# Mutating a minibinder against an Actinomycetaceae tail assembly chaperone

Target, the tail assembly chaperone: MTTPNQNTTVLTLATIRKDAPKPAEERTFIFRIAQGKEITFGDALRWTGERALRAKPLIDALTGDGVELGVNQAMKYWLSEEDYAELAAADMSAIDRLTLFKQVVSWATAGLSVGE

Starting minibinder: SEEIYINMWVLLLLAVANPDNQDTFFREIKSYAEEYKDKDDEESKLIKKAVRNIVEFFIFFLGDTEEVQEIKRILQ

A model of the two together, with the target as the first chain:
Amino acid sequence: MTTPNQNTTVLTLATIRKDAPKPAEERTFIFRIAQGKEITFGDALRWTGERALRAKPLIDALTGDGVELGVNQAMKYWLSEEDYAELAAADMSAIDRLTLFKQVVSWATAGLSVGE
Amino acid sequence: SEEIYINMWVLLLLAVANPDNQDTFFREIKSYAEEYKDKDDEESKLIKKAVRNIVEFFIFFLGDTEEVQEIKRILQ
Repeated sequence: MTTPNQNTTVLTLATIRKDAPKPAEERTFIFRIAQGKEITFGDALRWTGERALRAKPLIDALTGDGVELGVNQAMKYWLSEEDYAELAAADMSAIDRLTLFKQVVSWATAGLSVGE
Repeated sequence: SEEIYINMWVLLLLAVANPDNQDTFFREIKSYAEEYKDKDDEESKLIKKAVRNIVEFFIFFLGDTEEVQEIKRILQ
């Protein structure tokens, strides 16, 4: 039986947060569907608590049929119910929706640093 | 549980963020494919479907590679 203290690494939340960016305000990505109609993607990768626990759309994105349906479920995770309804009603092709999603993911992942 | 699906998304997003993370994506997703390829219970079927779909998301964001095609062949 090995002793835990020699082979144990303890990581604390404070240690993880020491090197994380410190936001002055939450970043957003705004997409203008039409004049006077904008939707807002929040910085979902930095959400905490109950907001972060909205995992079902992301799970549905992976367990459904095809990338196109999965993209719609992933956007449902990011958007408010009202904004998602606006996006769903928009006069946009499947290609337009996929292109938007690609831009949102690129924006969201910009500046991610791998662990310190 | 939900953790495996969230982990797949994290691996993909890290690979999208930085090409240096792509080898980690290939290794870990391949490991899921190998672990579940011969399991046929309902949870394992969903996990295999998720592996296939995360590979298609990888192709969508980053393009096709031999490494993701190898993963697809494991689950054929």

All structures and outcomes here are computed predictions, and none has been confirmed by experiment.

1. Trp9→Met brings a predicted loss in complex formation. In the binder's first helix, Trp9 lies against target Leu58 and Leu62 and hydrogen-bonds to the Leu58 backbone. Methionine reaches both leucines but has no side-chain donor for that bond. Binder Tyr5 and Met8 also lose contacts, so the indole may help seat the helix.

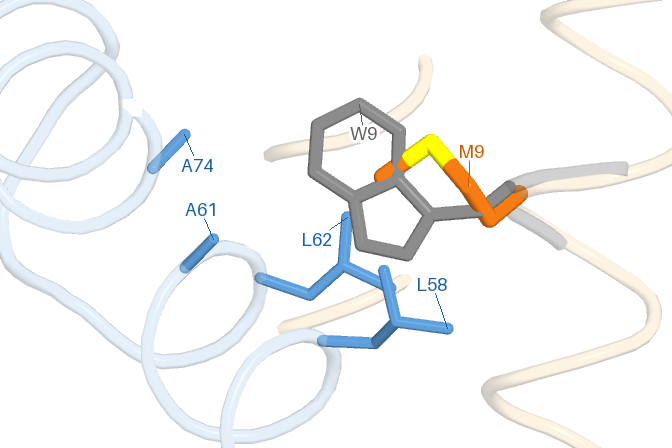
Trp9→Met near target Leu58 and Leu62, with the old side chain gray, the new one orange and target residues blue. In every panel, a dashed line is a polar contact in that particular model; only those that persist from model to model count as bonds in the text.

2. The Phe57→Val variant is severely impaired in predicted binding. Phe57, in the binder's third helix, covers target Leu62, Val67 and Gly70. With valine the complex can no longer be modelled reliably, probably because so short a side chain leaves this hydrophobic patch unfilled.

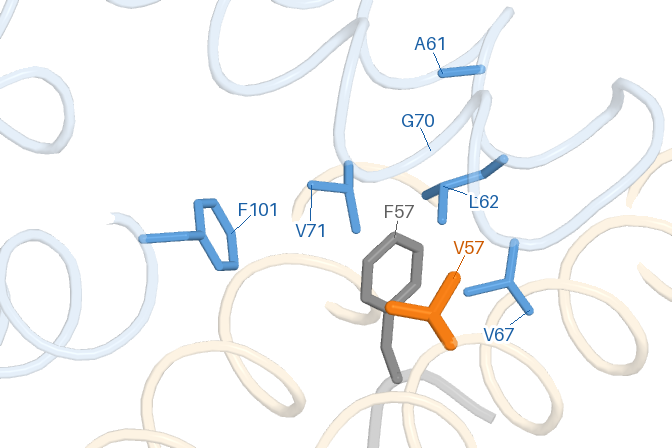
Phe57→Val beside target Leu62, Val67 and Gly70.

3. With Glu2→Asp, binding is predicted to be enhanced, and this design becomes the incumbent. Either acid touches target Ile59 from the start of the first helix. Further along, binder Trp9 now reaches target Phe101, and binder Val16 reaches target Val105. The helix may sit slightly differently, though the local contact does not explain why.

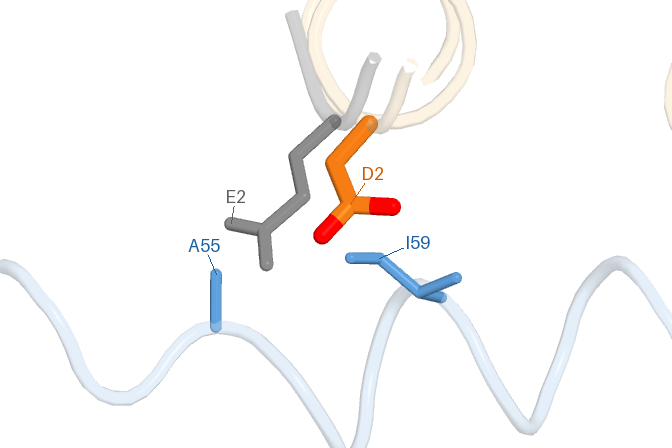
Glu2→Asp with target Ala55 and Ile59.

4. Computed binding by the Phe60→Asp variant trails the incumbent's by a wide margin. The third-helix ring rests against target Leu98 and Lys102, whereas aspartate yields no dependable binding mode. An acid might seem a natural partner for lysine, but the phenylalanine likely uses its hydrocarbon stem, which a small charged group covers poorly.

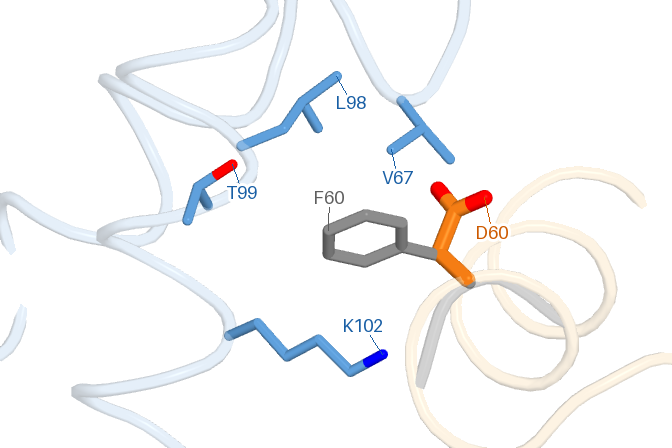
Phe60→Asp superposed on the incumbent's pose, near target Leu98 and Lys102.

5. Following Phe61→Tyr, the complex is expected to be far less stable. Phe61, next along the third helix, nestles among target Phe101, Lys102 and Val105. Adding just a hydroxyl leaves the binder's placement uncertain, which suggests a snug site without room or a partner for a polar tip.

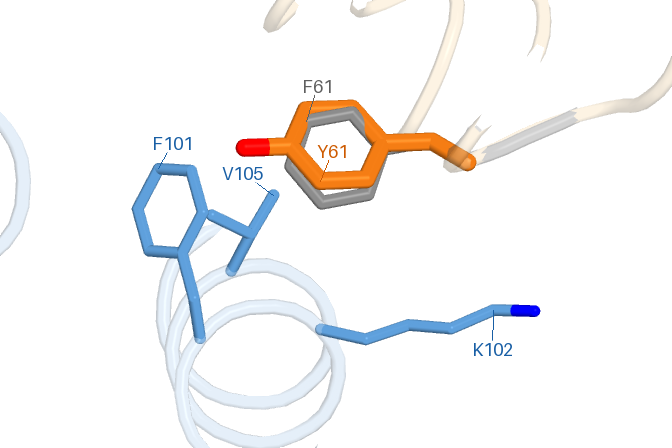
Phe61→Tyr superposed on the incumbent's pose, with target Phe101, Lys102 and Val105.

6. The predicted consequence of Ile6→Val is a loss of binding. From the first helix, isoleucine spans target Ala55 and Ile59, while valine only grazes Ala55. The missing carbon seems to supply needed reach, and a new contact between binder Leu13 and target Val105 does not compensate.

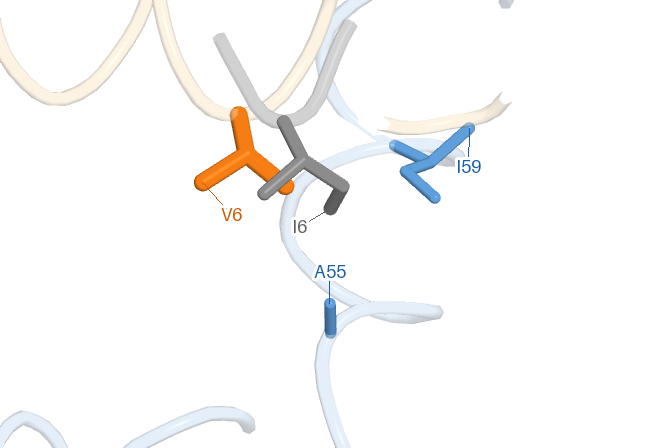
Ile6→Val opposite target Ala55 and Ile59.

7. Modelled binding is badly impaired in the Ala17→Met variant. Ala17, late in the first helix, sits against target Thr109, and methionine gives no convincing docked arrangement. The two surfaces may approach too closely here to admit a long side chain.

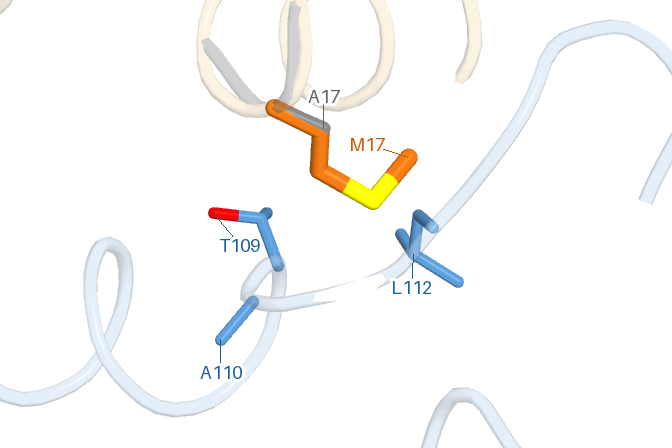
Ala17→Met superposed on the incumbent's pose, near target Thr109 and Leu112.

8. With Leu13→Asn, predicted binding is sharply reduced. Leu13 extends from the first helix to target Leu45 and Thr109, but the variant finds no well-defined position on the target. Asparagine is similar in size, so the likely cost is putting a polar amide into a largely nonpolar contact.

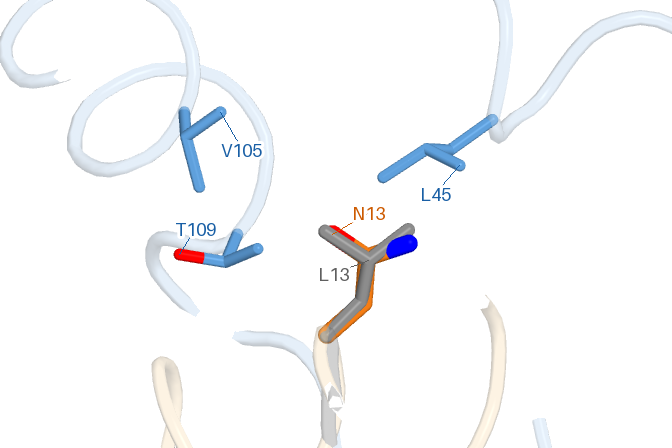
Leu13→Asn superposed on the incumbent's pose, among target Leu45, Val105 and Thr109.

9. Predicted binding by the Gln22→Lys variant resembles the incumbent's. The position is in the binder's second helix, and neither residue makes lasting contact with the target, so the added charge probably has little to act on. The mutation is not kept.

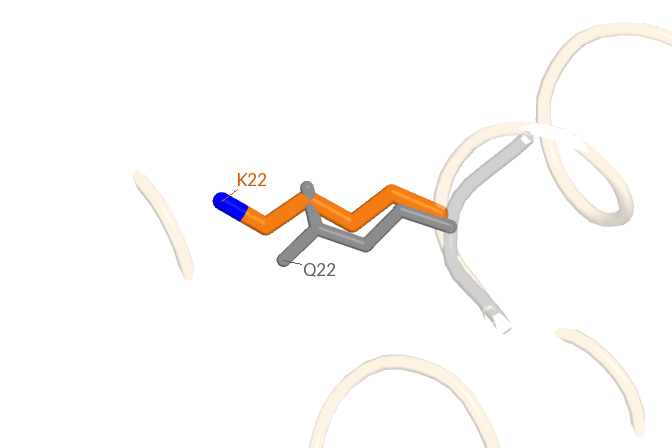
Gln22→Lys, with no target residue close enough to draw.

10. Following Ala17→His, the modelled complex is less stable. Where alanine touches target Thr109, histidine also hydrogen-bonds to that residue's backbone and reaches Leu112 and Ser113. The richer contacts do not account for the loss. Taken with methionine, the result suggests that bulk here costs more than it returns.

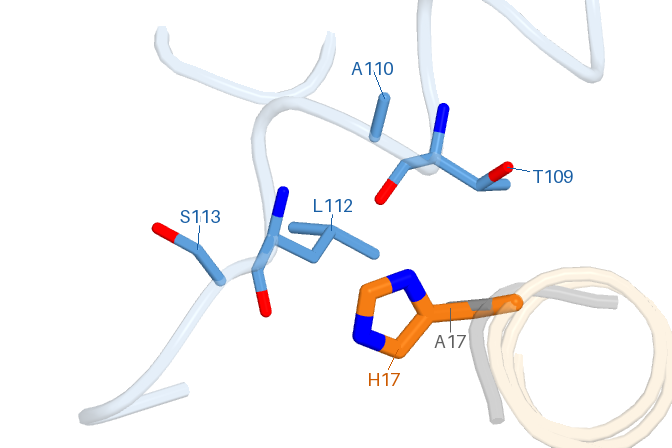
Ala17→His with target Thr109, Leu112 and Ser113.

11. Asp2→Lys makes no real difference to predicted complex formation, and Asp2 stays. Lysine touches target Ile59 just as aspartate does. Since the charge is reversed and the side chain lengthened, neither acidity nor shortness readily explains aspartate's advantage over glutamate.

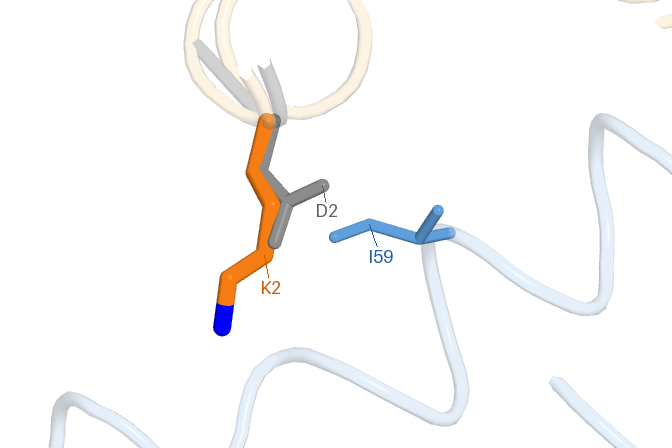
Asp2→Lys beside target Ile59, with the incumbent superposed on the new pose.

12. Binding is computed to be impaired in the Tyr5→Trp variant. Both rings lie against target Ile59 and Thr63 from the first helix. Binder Lys49 gains a hydrogen bond to the Thr63 backbone, but binder Ile6 loses touch with Ile59, so the larger ring may disturb its neighbor's fit.

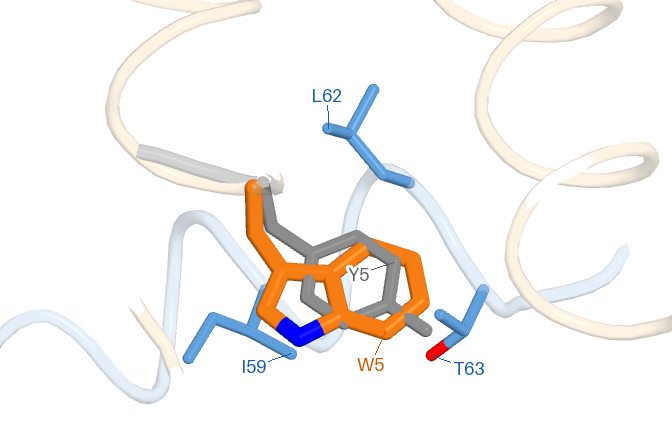
Tyr5→Trp near target Ile59 and Thr63, with the incumbent superposed on the new pose.

13. With Lys49→Glu, binding is expected to be greatly reduced. Lys49 reaches from the third helix to a target loop, leaning on Thr63 and forming a salt bridge with Asp65. Glutamate merely brushes Leu62, Thr63 and Gly64. The salt bridge is gone, and repulsion from Asp65 plausibly adds to the cost.

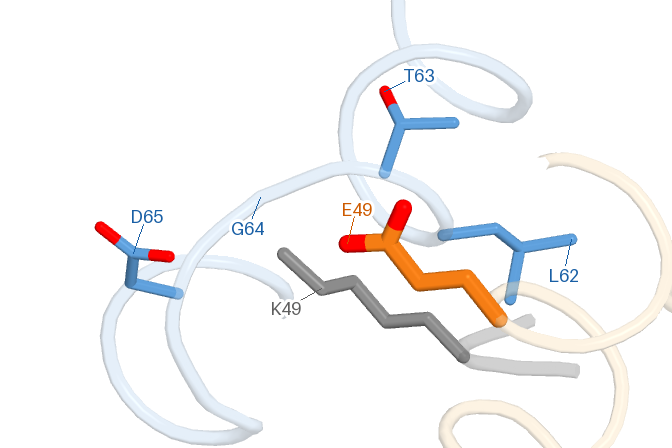
Lys49→Glu facing target Leu62, Thr63, Gly64 and Asp65.

14. The Asp2→Arg variant roughly matches the incumbent in predicted binding and is not adopted. Arginine preserves the contact with target Ile59. As with lysine, a long basic side chain is tolerated, suggesting that charge matters little at this end of the helix.

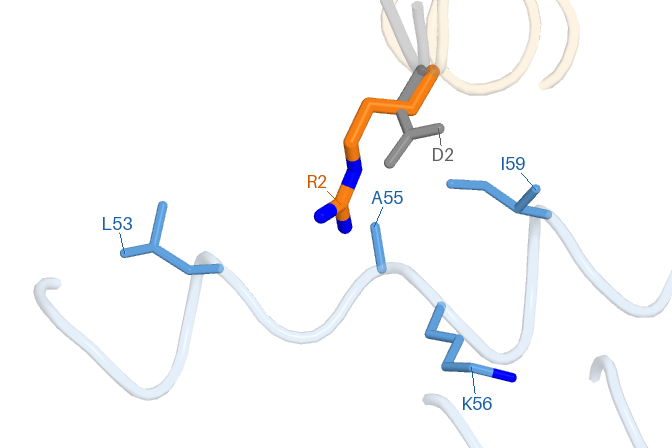
Asp2→Arg near target Ala55, Lys56 and Ile59.

15. Following Phe57→Tyr, the complex is predicted to be more stable, making this the new incumbent. Tyrosine retains the ring's contacts with target Leu62, Val67 and Phe101 and extends to Leu98. Binder Asn53 also gains target Gly66 and Val67, and binder Leu13 gains target Val105. Unlike position 61, this site apparently has room for a hydroxyl, and the benefit looks like fuller packing.

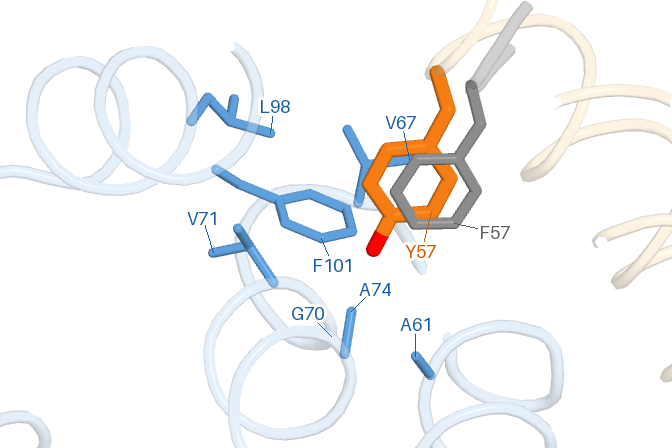
Phe57→Tyr among target Val67, Gly70, Leu98 and Phe101.

16. For Ile54→Ser, the prediction is a loss in complex formation. Ile54 presses on target Leu62 from the third helix, while serine scarcely reaches it. Binder Tyr57 acquires a hydrogen bond to the target's Ala61 backbone, but the contacts just gained by Asn53 and Leu13 disappear. Hydrophobic bulk here probably supports the surrounding fit.

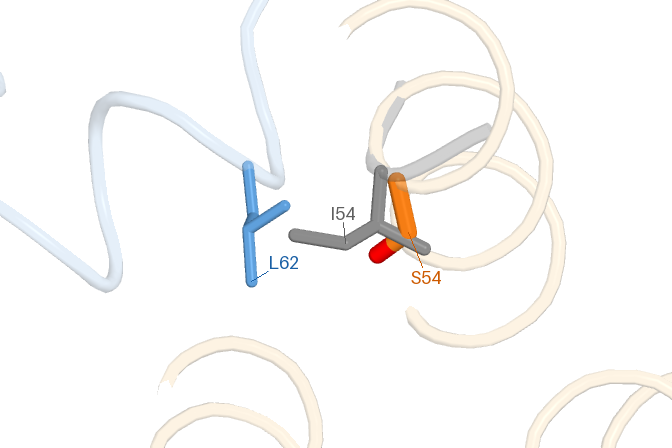
Ile54→Ser beside target Leu62, with the incumbent superposed on the new pose.

The best design overall carries Glu2→Asp/Phe57→Tyr. Its interface is modelled with confidence, and its predicted binding is far better than that of the starting design.

Final minibinder: SDEIYINMWVLLLLAVANPDNQDTFFREIKSYAEEYKDKDDEESKLIKKAVRNIVEYFIFFLGDTEEVQEIKRILQ

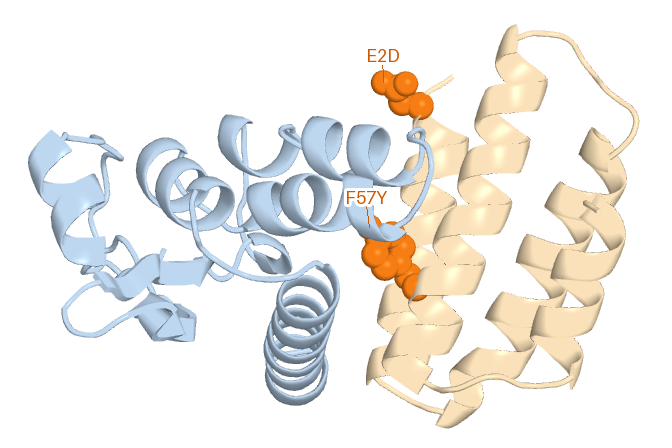
The final complex, with the target pale blue, the binder pale orange and the side chains that differ from the start as orange spheres.

Against this target, the predictions favor a closely fitted hydrophobic face formed by the binder's first and third helices. The first helix does best with Tyr5 and Ile6 over target Ile59, Trp9 bonded to the Leu58 backbone, a nonpolar Leu13, and a small residue at 17 facing Thr109. The third needs hydrophobic bulk at 54 and aromatic rings at 57, 60 and 61 to cover the target surface running from Leu62 and Val67 to Leu98, Phe101, Lys102 and Val105. Tyrosine is preferred at 57, but phenylalanine at 61.

Polar anchors hold the target's loop: binder Lys49 pairs with Asp65, and Asn53, which is never mutated here, bonds to the backbone of Leu62 and Gly64. Position 22 accepts glutamine or lysine, and position 2 accepts either charge, though glutamate fares less well. The predictions argue against shrinking the hydrophobic side chains or swapping them for small polar ones, enlarging positions 5 or 17, and placing an acid opposite target Asp65.